The target is a DUF4864 domain-containing protein from Rhodobacterales.

Target sequence: MQFLSLFAAAALGIGALTLPGPALAEISAEMRVALQGAMLSYVDSVLVDGAYTYLDPTADEMRTVYPANVHPMIVTVGDDYFVCSEMVTETGEQVTADFLVREVEGEWTVVQALLNDRASLETAMSKDM

Starting minibinder sequence: MKEEVKRELRRMLKKYDGRYEKLIFIVLDALEFTDDAKKVVEALYEIAKSRGKGKKGRNFRRDLERLIEEIKRN

Backbone model:
Amino acid sequence: MQFLSLFAAAALGIGALTLPGPALAEISAEMRVALQGAMLSYVDSVLVDGAYTYLDPTADEMRTVYPANVHPMIVTVGDDYFVCSEMVTETGEQVTADFLVREVEGEWTVVQALLNDRASLETAMSKDM
Amino acid sequence: MKEEVKRELRRMLKKYDGRYEKLIFIVLDALEFTDDAKKVVEALYEIAKSRGKGKKGRNFRRDLERLIEEIKRN
Repeated sequence: MQFLSLFAAAALGIGALTLPGPALAEISAEMRVALQGAMLSYVDSVLVDGAYTYLDPTADEMRTVYPANVHPMIVTVGDDYFVCSEMVTETGEQVTADFLVREVEGEWTVVQALLNDRASLETAMSKDM
Repeated sequence: MKEEVKRELRRMLKKYDGRYEKLIFIVLDALEFTDDAKKVVEALYEIAKSRGKGKKGRNFRRDLERLIEEIKRN
């Protein structure tokens, strides 16, 4: 299931004739910088030799991935922000990486990372209309 | 002037790689959502103040300070 295609389809639920979707354009430019900057800082802090290792919930095993050179997207679930990005394996397989970012004591901070679990985020978004 | 800020940020891309290069791209993308270039660059500066303690981090902050001062003159 394509992340962007599904979100675009969900965005038509309010008034397809007036706006492209409820999540579009509500996030200020400075907020976008803060959220994406927080995600970038987190990823930098957890890389070991350029690699990120996580416990994959689908495979029940440790997997190693590398940041991809893509611009992240920002989505919302209620009042919560996720910075949605991708990583790649050594063989070029794409793995989704979605980061919950919250303001903690005045600093935007990654408080949860969903690796290879875009489906849970998409489900939460579909329930939050 | 948003276009002048974009031009200076692209010039900075020649000097930086890794995390600093990615921070510059984040700002360039954000500038597509506003005409207020000062606010966007200041948001980046706040990130840069708390990040990077080496020479490259100091140079990055200095370059951003210059850019902010240039925006203020216009």

All structures and binding outcomes here are computed predictions, with no experiment behind them.

## Step 1: F33M and A43Y

The F33M/A43Y variant's predicted affinity for the target decreases. In the starting design, our first baseline, F33 on binder helix 2 rests against target R32, and A43 on helix 3 sits against target E30 and V33. The variant cannot be placed reliably on the target, so there are no new contacts to read. Losing a flat aromatic face could hurt, as could putting a large ring where a methyl group was, and this pair does not separate the two. Neither is kept.

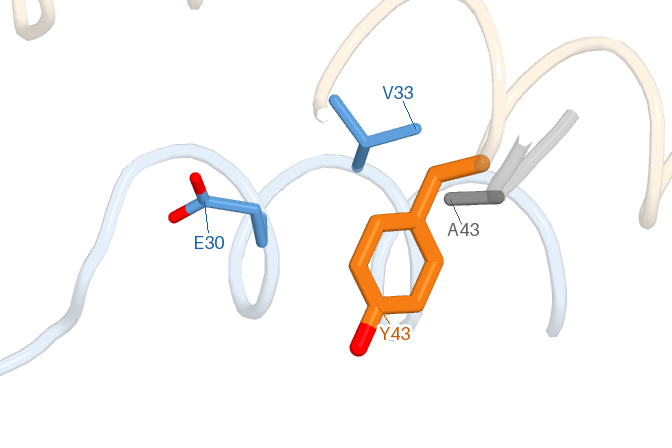
A43Y beside target E30 and V33, with the old side chain gray, the new one orange and target residues blue, as in all the close-ups. Only one of the repeated predictions is pictured each time, with dashes for its possible hydrogen bonds; the text goes by what most predictions agree on, which may be fewer bonds.

## Step 2: A43Y

With A43Y alone, the modelled interaction with the target suffers. Alanine's fit against target E30 and V33 again gives way to an uncertain binding mode, so the tyrosine is enough to do harm with F33 intact. My reading is that helix 3 approaches the target too closely here to admit a ring. The baseline keeps A43.

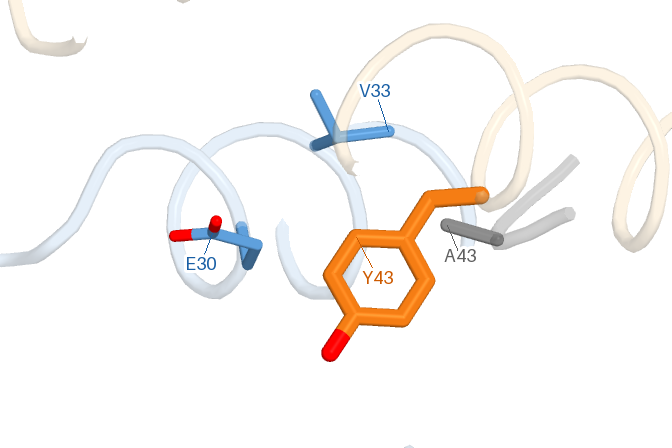
A43Y with target E30 and V33.

## Step 3: R51L

The computed verdict on R51L is that it is inconsequential. R51, in a binder loop, lies against target S41, hydrogen-bonds to it and forms a salt bridge with target E107. Leucine can make neither polar interaction and only grazes S41. That this costs so little suggests the arginine's bonds are worth little overall, as is common where water competes for them. The baseline is unchanged.

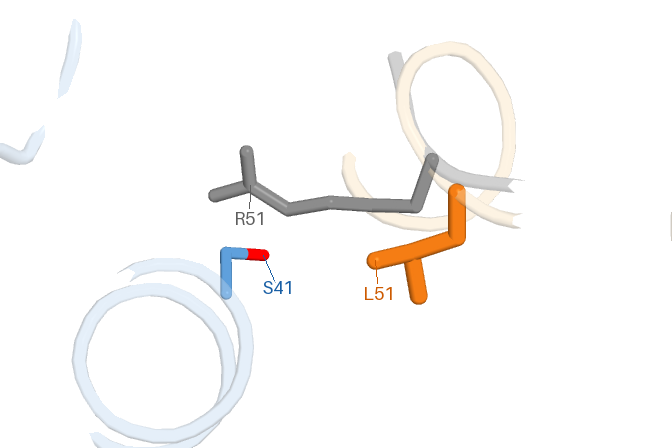
R51L near target S41, with the old binder laid onto the new pose.

## Step 4: A30V and T34I

Predicted affinity falls for the A30V/T34I variant. A30 on helix 2 and T34 in the following loop both contact target A29, and the variant has no dependable docked arrangement. Both mutations add bulk around the same small target residue, so crowding is plausible; valine is also a poorer helix former than alanine. We cannot say which mutation is responsible, and both are dropped.

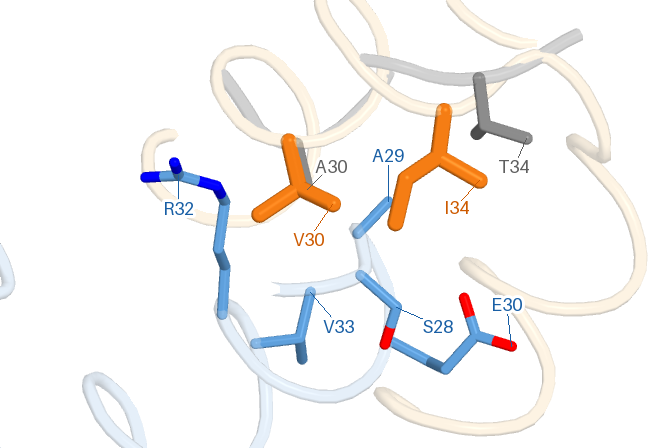
A30V and T34I near target A29, E30, R32 and V33, with the variant laid onto the earlier design's pose.

## Step 5: F25S and D29E

The predicted interaction is essentially unaffected by F25S with D29E, both on helix 2. Position 25 makes no consistent target contact as either residue. At 29, glutamate preserves aspartate's hydrogen bond and packing with target H71, so a longer carboxylate seems acceptable. Elsewhere, binder I26 picks up target L40 and binder I47 picks up target G37, while binder A30 leaves target A29 and binder R51 loses its hydrogen bond to target S41. These shifts may roughly cancel, and the baseline stands.

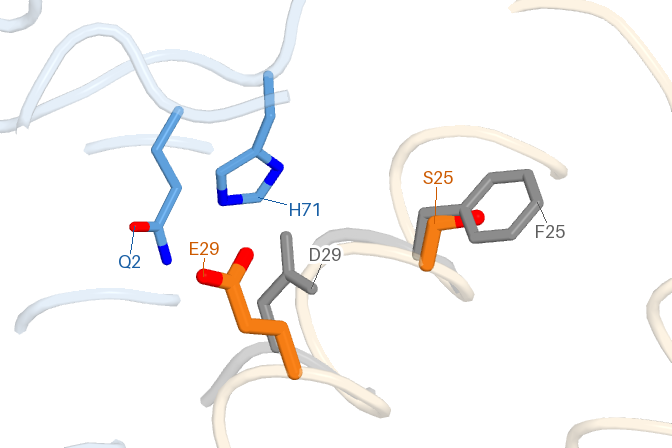
F25S and D29E with target Q2 and H71.

## Step 6: V27Y

V27Y is predicted to be severely detrimental. V27 on helix 2 meets target V33, one compact hydrophobic side chain against another. With tyrosine, the binder finds no convincing position on the target. As at binder position 43, the likely trouble is a large ring next to target V33, where it could hold the two surfaces apart. Valine stays.

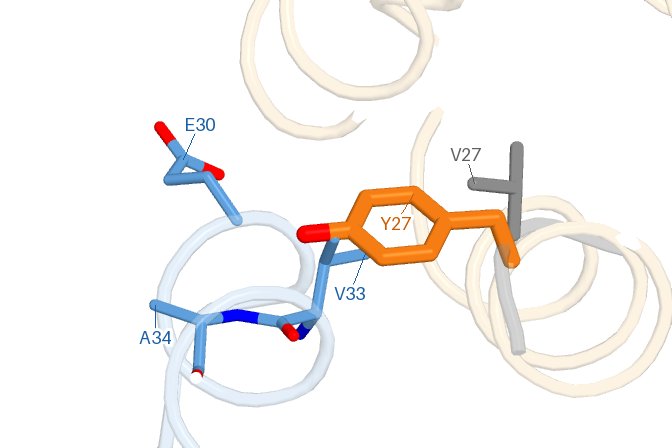
V27Y near target E30, V33 and A34, with the variant laid onto the earlier design's pose.

## Step 7: A30L and I47T

The A30L/I47T variant's expected affinity decreases. In the baseline, A30 touches target A29 and I47 on helix 3 touches target V33; the variant's placement is too uncertain to assign contacts. Leucine may overfill the space at 30, in line with step 4, or threonine may bring an unwelcome hydroxyl to a nonpolar contact. Neither is carried forward.

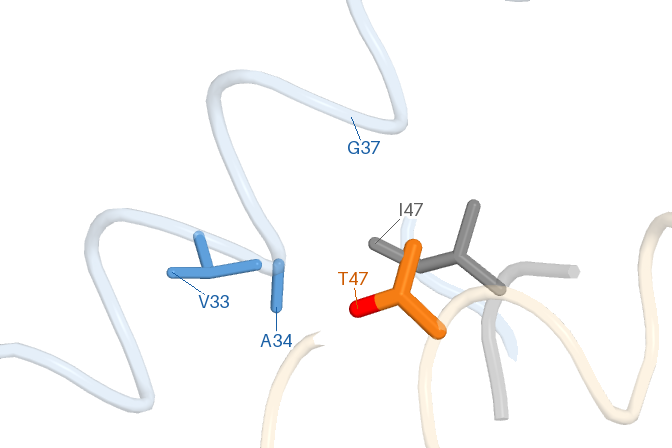
I47T with target V33, A34 and G37.

## Step 8: D29Q and A43R

The modelled interaction suffers when D29Q is combined with A43R. Binder D29 had hydrogen-bonded to target H71, and A43 had nestled against target E30 and V33, but no trustworthy complex emerges for the variant. One might expect arginine to pair with E30, yet any such attraction fails to rescue the design. Too much bulk at 43 would agree with step 2, although removing the charge at 29 may also matter. The baseline is retained.

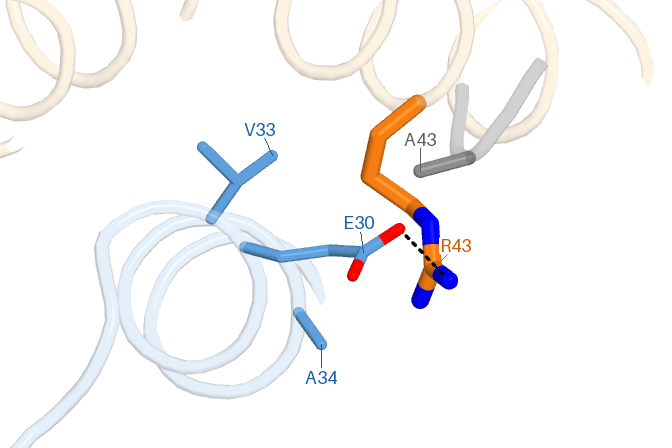
A43R with target E30, V33 and A34.

## Step 9: L44A

The computed verdict on L44A is strongly beneficial. Position 44, on binder helix 3, only brushes target V33 whether it is leucine or alanine. The contacts change elsewhere: binder I26 gains target L40, binder I47 gains target G37, and binder V27 eases away from target V33.

Perhaps removing the leucine lets the binder's helices settle differently against the target. The same gains appeared in step 5 without benefit, however, so the contacts alone do not explain an effect this large. The L44A variant becomes the baseline.

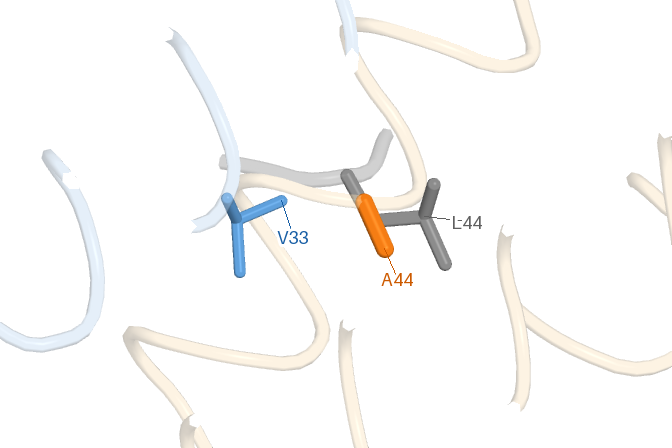
L44A with target V33.

## Step 10: I26T

Predicted affinity drops sharply with I26T. From helix 2, the isoleucine spans target V33, Q36 and L40. Threonine still meets V33 and Q36 but no longer reaches L40. It keeps the branched shape while being shorter and more polar, which suggests that both reach and hydrophobic character matter on this stretch of the target helix. I26 is retained.

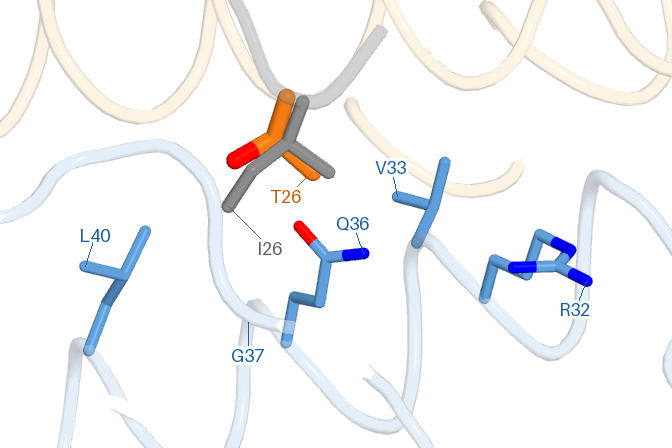
I26T with target R32, V33, Q36, G37 and L40.

## Step 11: R19K

The modelled interaction is about the same with R19K. Arginine on helix 2 lies against target D44 and forms a salt bridge with it, and lysine does both as well. The site appears to accept a positive charge on a flexible arm without needing the guanidinium group in particular. The mutation is not adopted at this step.

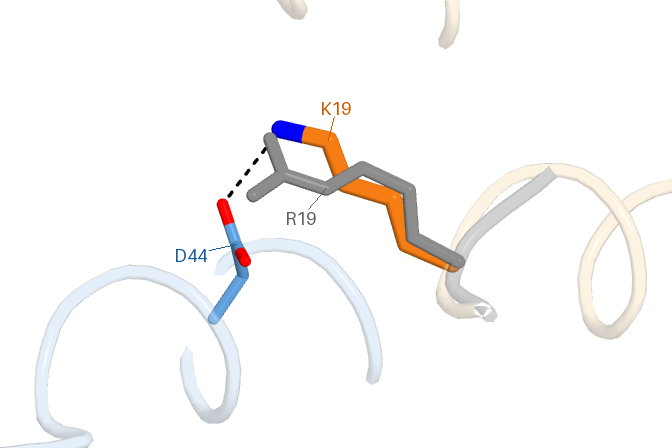
R19K with target D44.

## Step 12: R19K and I47V

Together, R19K and I47V come out as beneficial in the prediction. K19 maintains the salt bridge to target D44, and V47 sits against target G37 just as isoleucine did. Since R19K alone was neutral on this same baseline, the gain probably comes from I47V, at least in lysine's company.

The contact partners are unchanged and offer no explanation. Glycine leaves the target's helical backbone exposed, and a shorter hydrophobic side chain may simply lie against it more comfortably. Both mutations join L44A in the baseline.

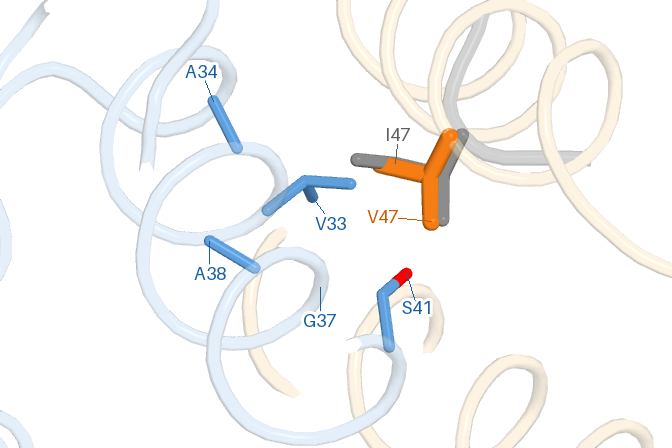
I47V with target V33, A34, G37, A38 and S41.

## Step 13: D29T

The D29T variant's predicted affinity decreases. Aspartate touches target H71 and hydrogen-bonds to it, whereas threonine makes no lasting contact with the target. A new contact between binder R51 and target L40 does not make up the difference. Given that glutamate held on to H71 in step 5, a carboxylate seems to suit this histidine better than a short, branched alcohol does. D29 stays.

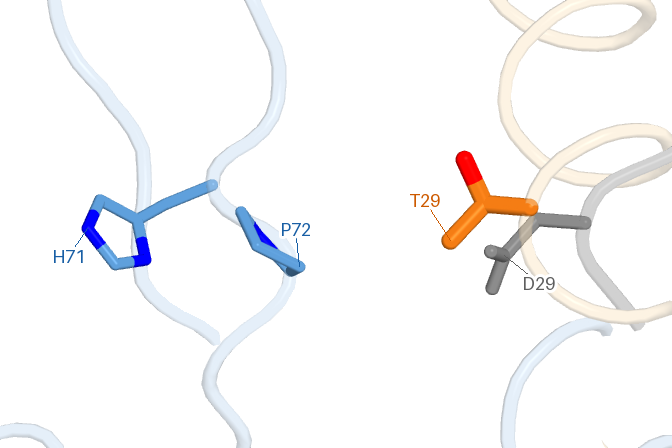
D29T with target H71 and P72.

## Step 14: K22W and I26D

The predicted interaction suffers badly with K22W and I26D. In the baseline, these helix 2 residues both lean on target L40, and I26 also covers target V33 and Q36. The variant has no well-defined binding mode. After step 10, I would suspect the charge placed on that largely nonpolar patch, but the bulky tryptophan could contribute too. Both are discarded.

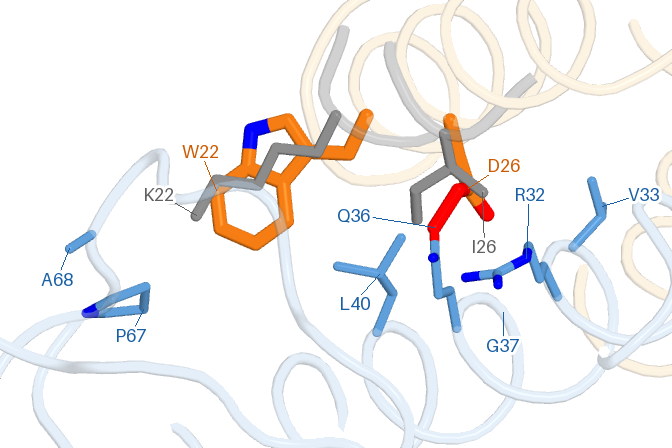
K22W and I26D with target residues including V33, Q36, L40, P67 and A68.

## Step 15: I26R and A43F

For I26R with A43F, the computed verdict is highly detrimental. The original residues flank target V33 from different binder helices, with I26 also reaching target Q36 and L40, and A43 reaching target E30. The variant cannot be docked with any certainty. It combines a polar replacement at 26 with an aromatic ring at 43, and each kind of change has been unfavorable on its own, though their shares here are unknown. The baseline holds.

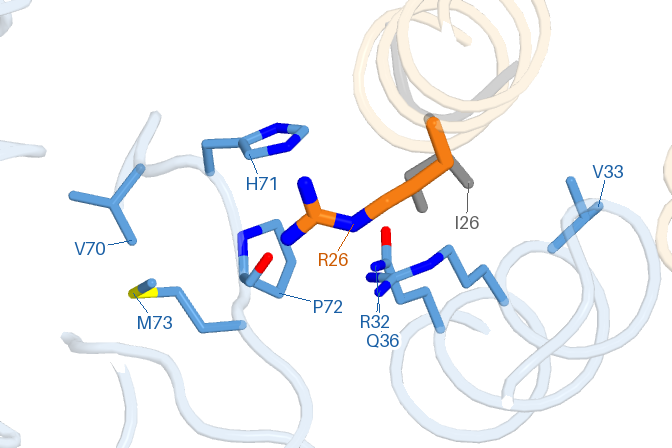
I26R near target R32, V33, Q36 and H71, with the variant laid onto the earlier design's pose.

## Step 16: V27E and V47T

Expected affinity falls steeply for the V27E/V47T variant. V27 had only a glancing contact with target V33, and glutamate has no steady partner, while T47 remains against target G37 as valine was. Binder S50 gains a hydrogen bond to target E107, and binder V40 loses contact with target A29.

These modest shifts hardly account for so large a loss. Both mutations replace hydrophobic side chains with polar ones, so the cost may lie in stripping water from them or in unsettling the binder's own packing. Neither is kept.

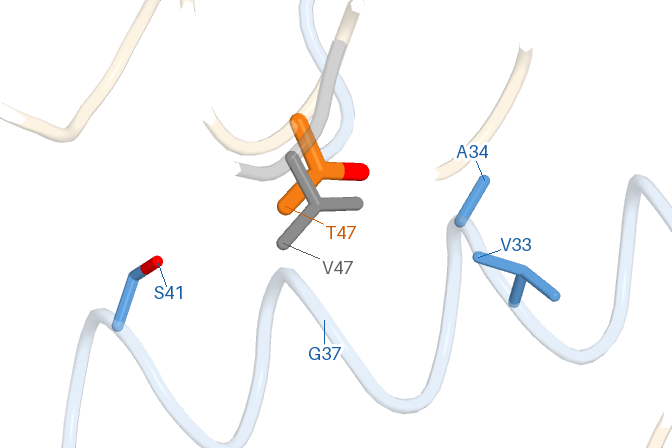
V47T with target V33, A34, G37 and S41.

## Step 17: K39R

The modelled interaction is practically unaffected by K39R. On helix 3, lysine and arginine alike just skim target E30, without forming a salt bridge. Elsewhere, binder R51 shifts its packing from target S41 to L40, and binder V40 loses target A29. Position 39 looks peripheral, and the baseline keeps its lysine.

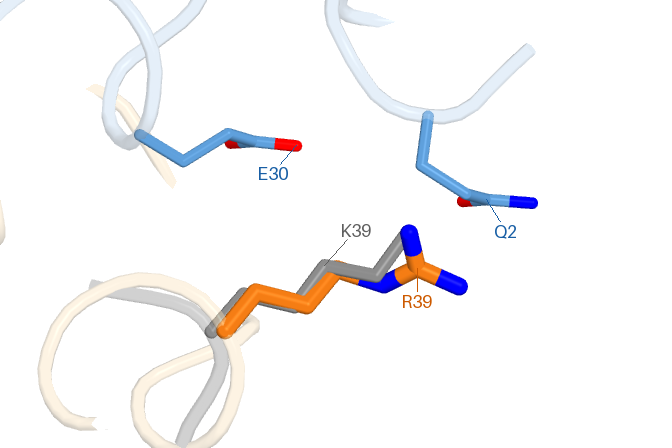
K39R with target Q2 and E30.

## Step 18: R51L

On the present baseline, R51L is predicted to be beneficial. Here the loop arginine contacts and hydrogen-bonds to target S41, but lacks its original salt bridge to target E107. Leucine lies against both L40 and S41 of the target. Alongside it, binder L23 regains target L40, and binder S50 takes over hydrogen bonding to S41, so hydrophobic cover grows while the serine keeps a polar partner.

The same mutation was neutral in step 3, where leucine scarcely reached the target. The intervening mutations presumably position the loop so that it can. R51L is kept.

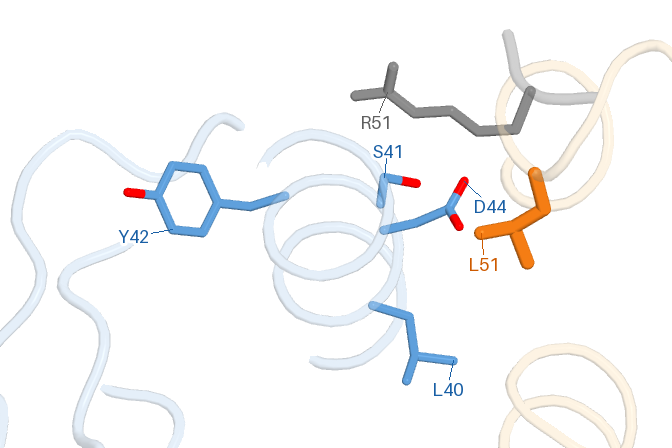
R51L with target L40, S41, Y42 and D44.

## The best design and what the target wants

The best design of the series carries R19K, L44A, I47V and R51L. Its interface is confidently predicted, and it ranks far above the start.

Final sequence: MKEEVKRELRRMLKKYDGKYEKLIFIVLDALEFTDDAKKVVEAAYEVAKSLGKGKKGRNFRRDLERLIEEIKRN

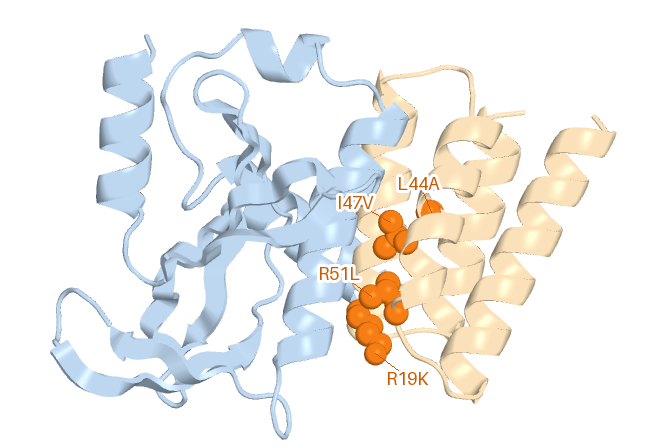
The whole final complex, with the target pale blue, the binder pale orange and the side chains that differ from the start as orange spheres.

The predictions favor a close, largely hydrophobic fit along the target helix that bears A29, V33, G37 and L40. Binder position 26 is central and prefers a nonpolar side chain long enough to span target V33, Q36 and L40, as isoleucine does. Binder K22, L23 and L51 surround target L40, although leucine at 51 helps only in the later background. Binder F33 covers target R32, while A30, T34 and V40 gather around target A29.

On binder helix 3, the predictions favor small side chains: alanine at 43 against target E30 and V33, alanine at 44 despite its minimal contact, and valine at 47 over target G37. Around the edges, they favor lysine or arginine at 19 for target D44 and a hydrogen-bonding partner such as binder S50 for target S41. A carboxylate at binder position 29 is preferred to threonine, though its contact with target H71 is not among those seen in the final model.

The clearest things to avoid are tyrosine-sized rings at binder positions 27 and 43, and a shorter, polar residue at 26. Charges at 26 or 27, extra bulk at 30 and 34, and threonine at 47 also appear disfavored, but that evidence comes only from paired mutations.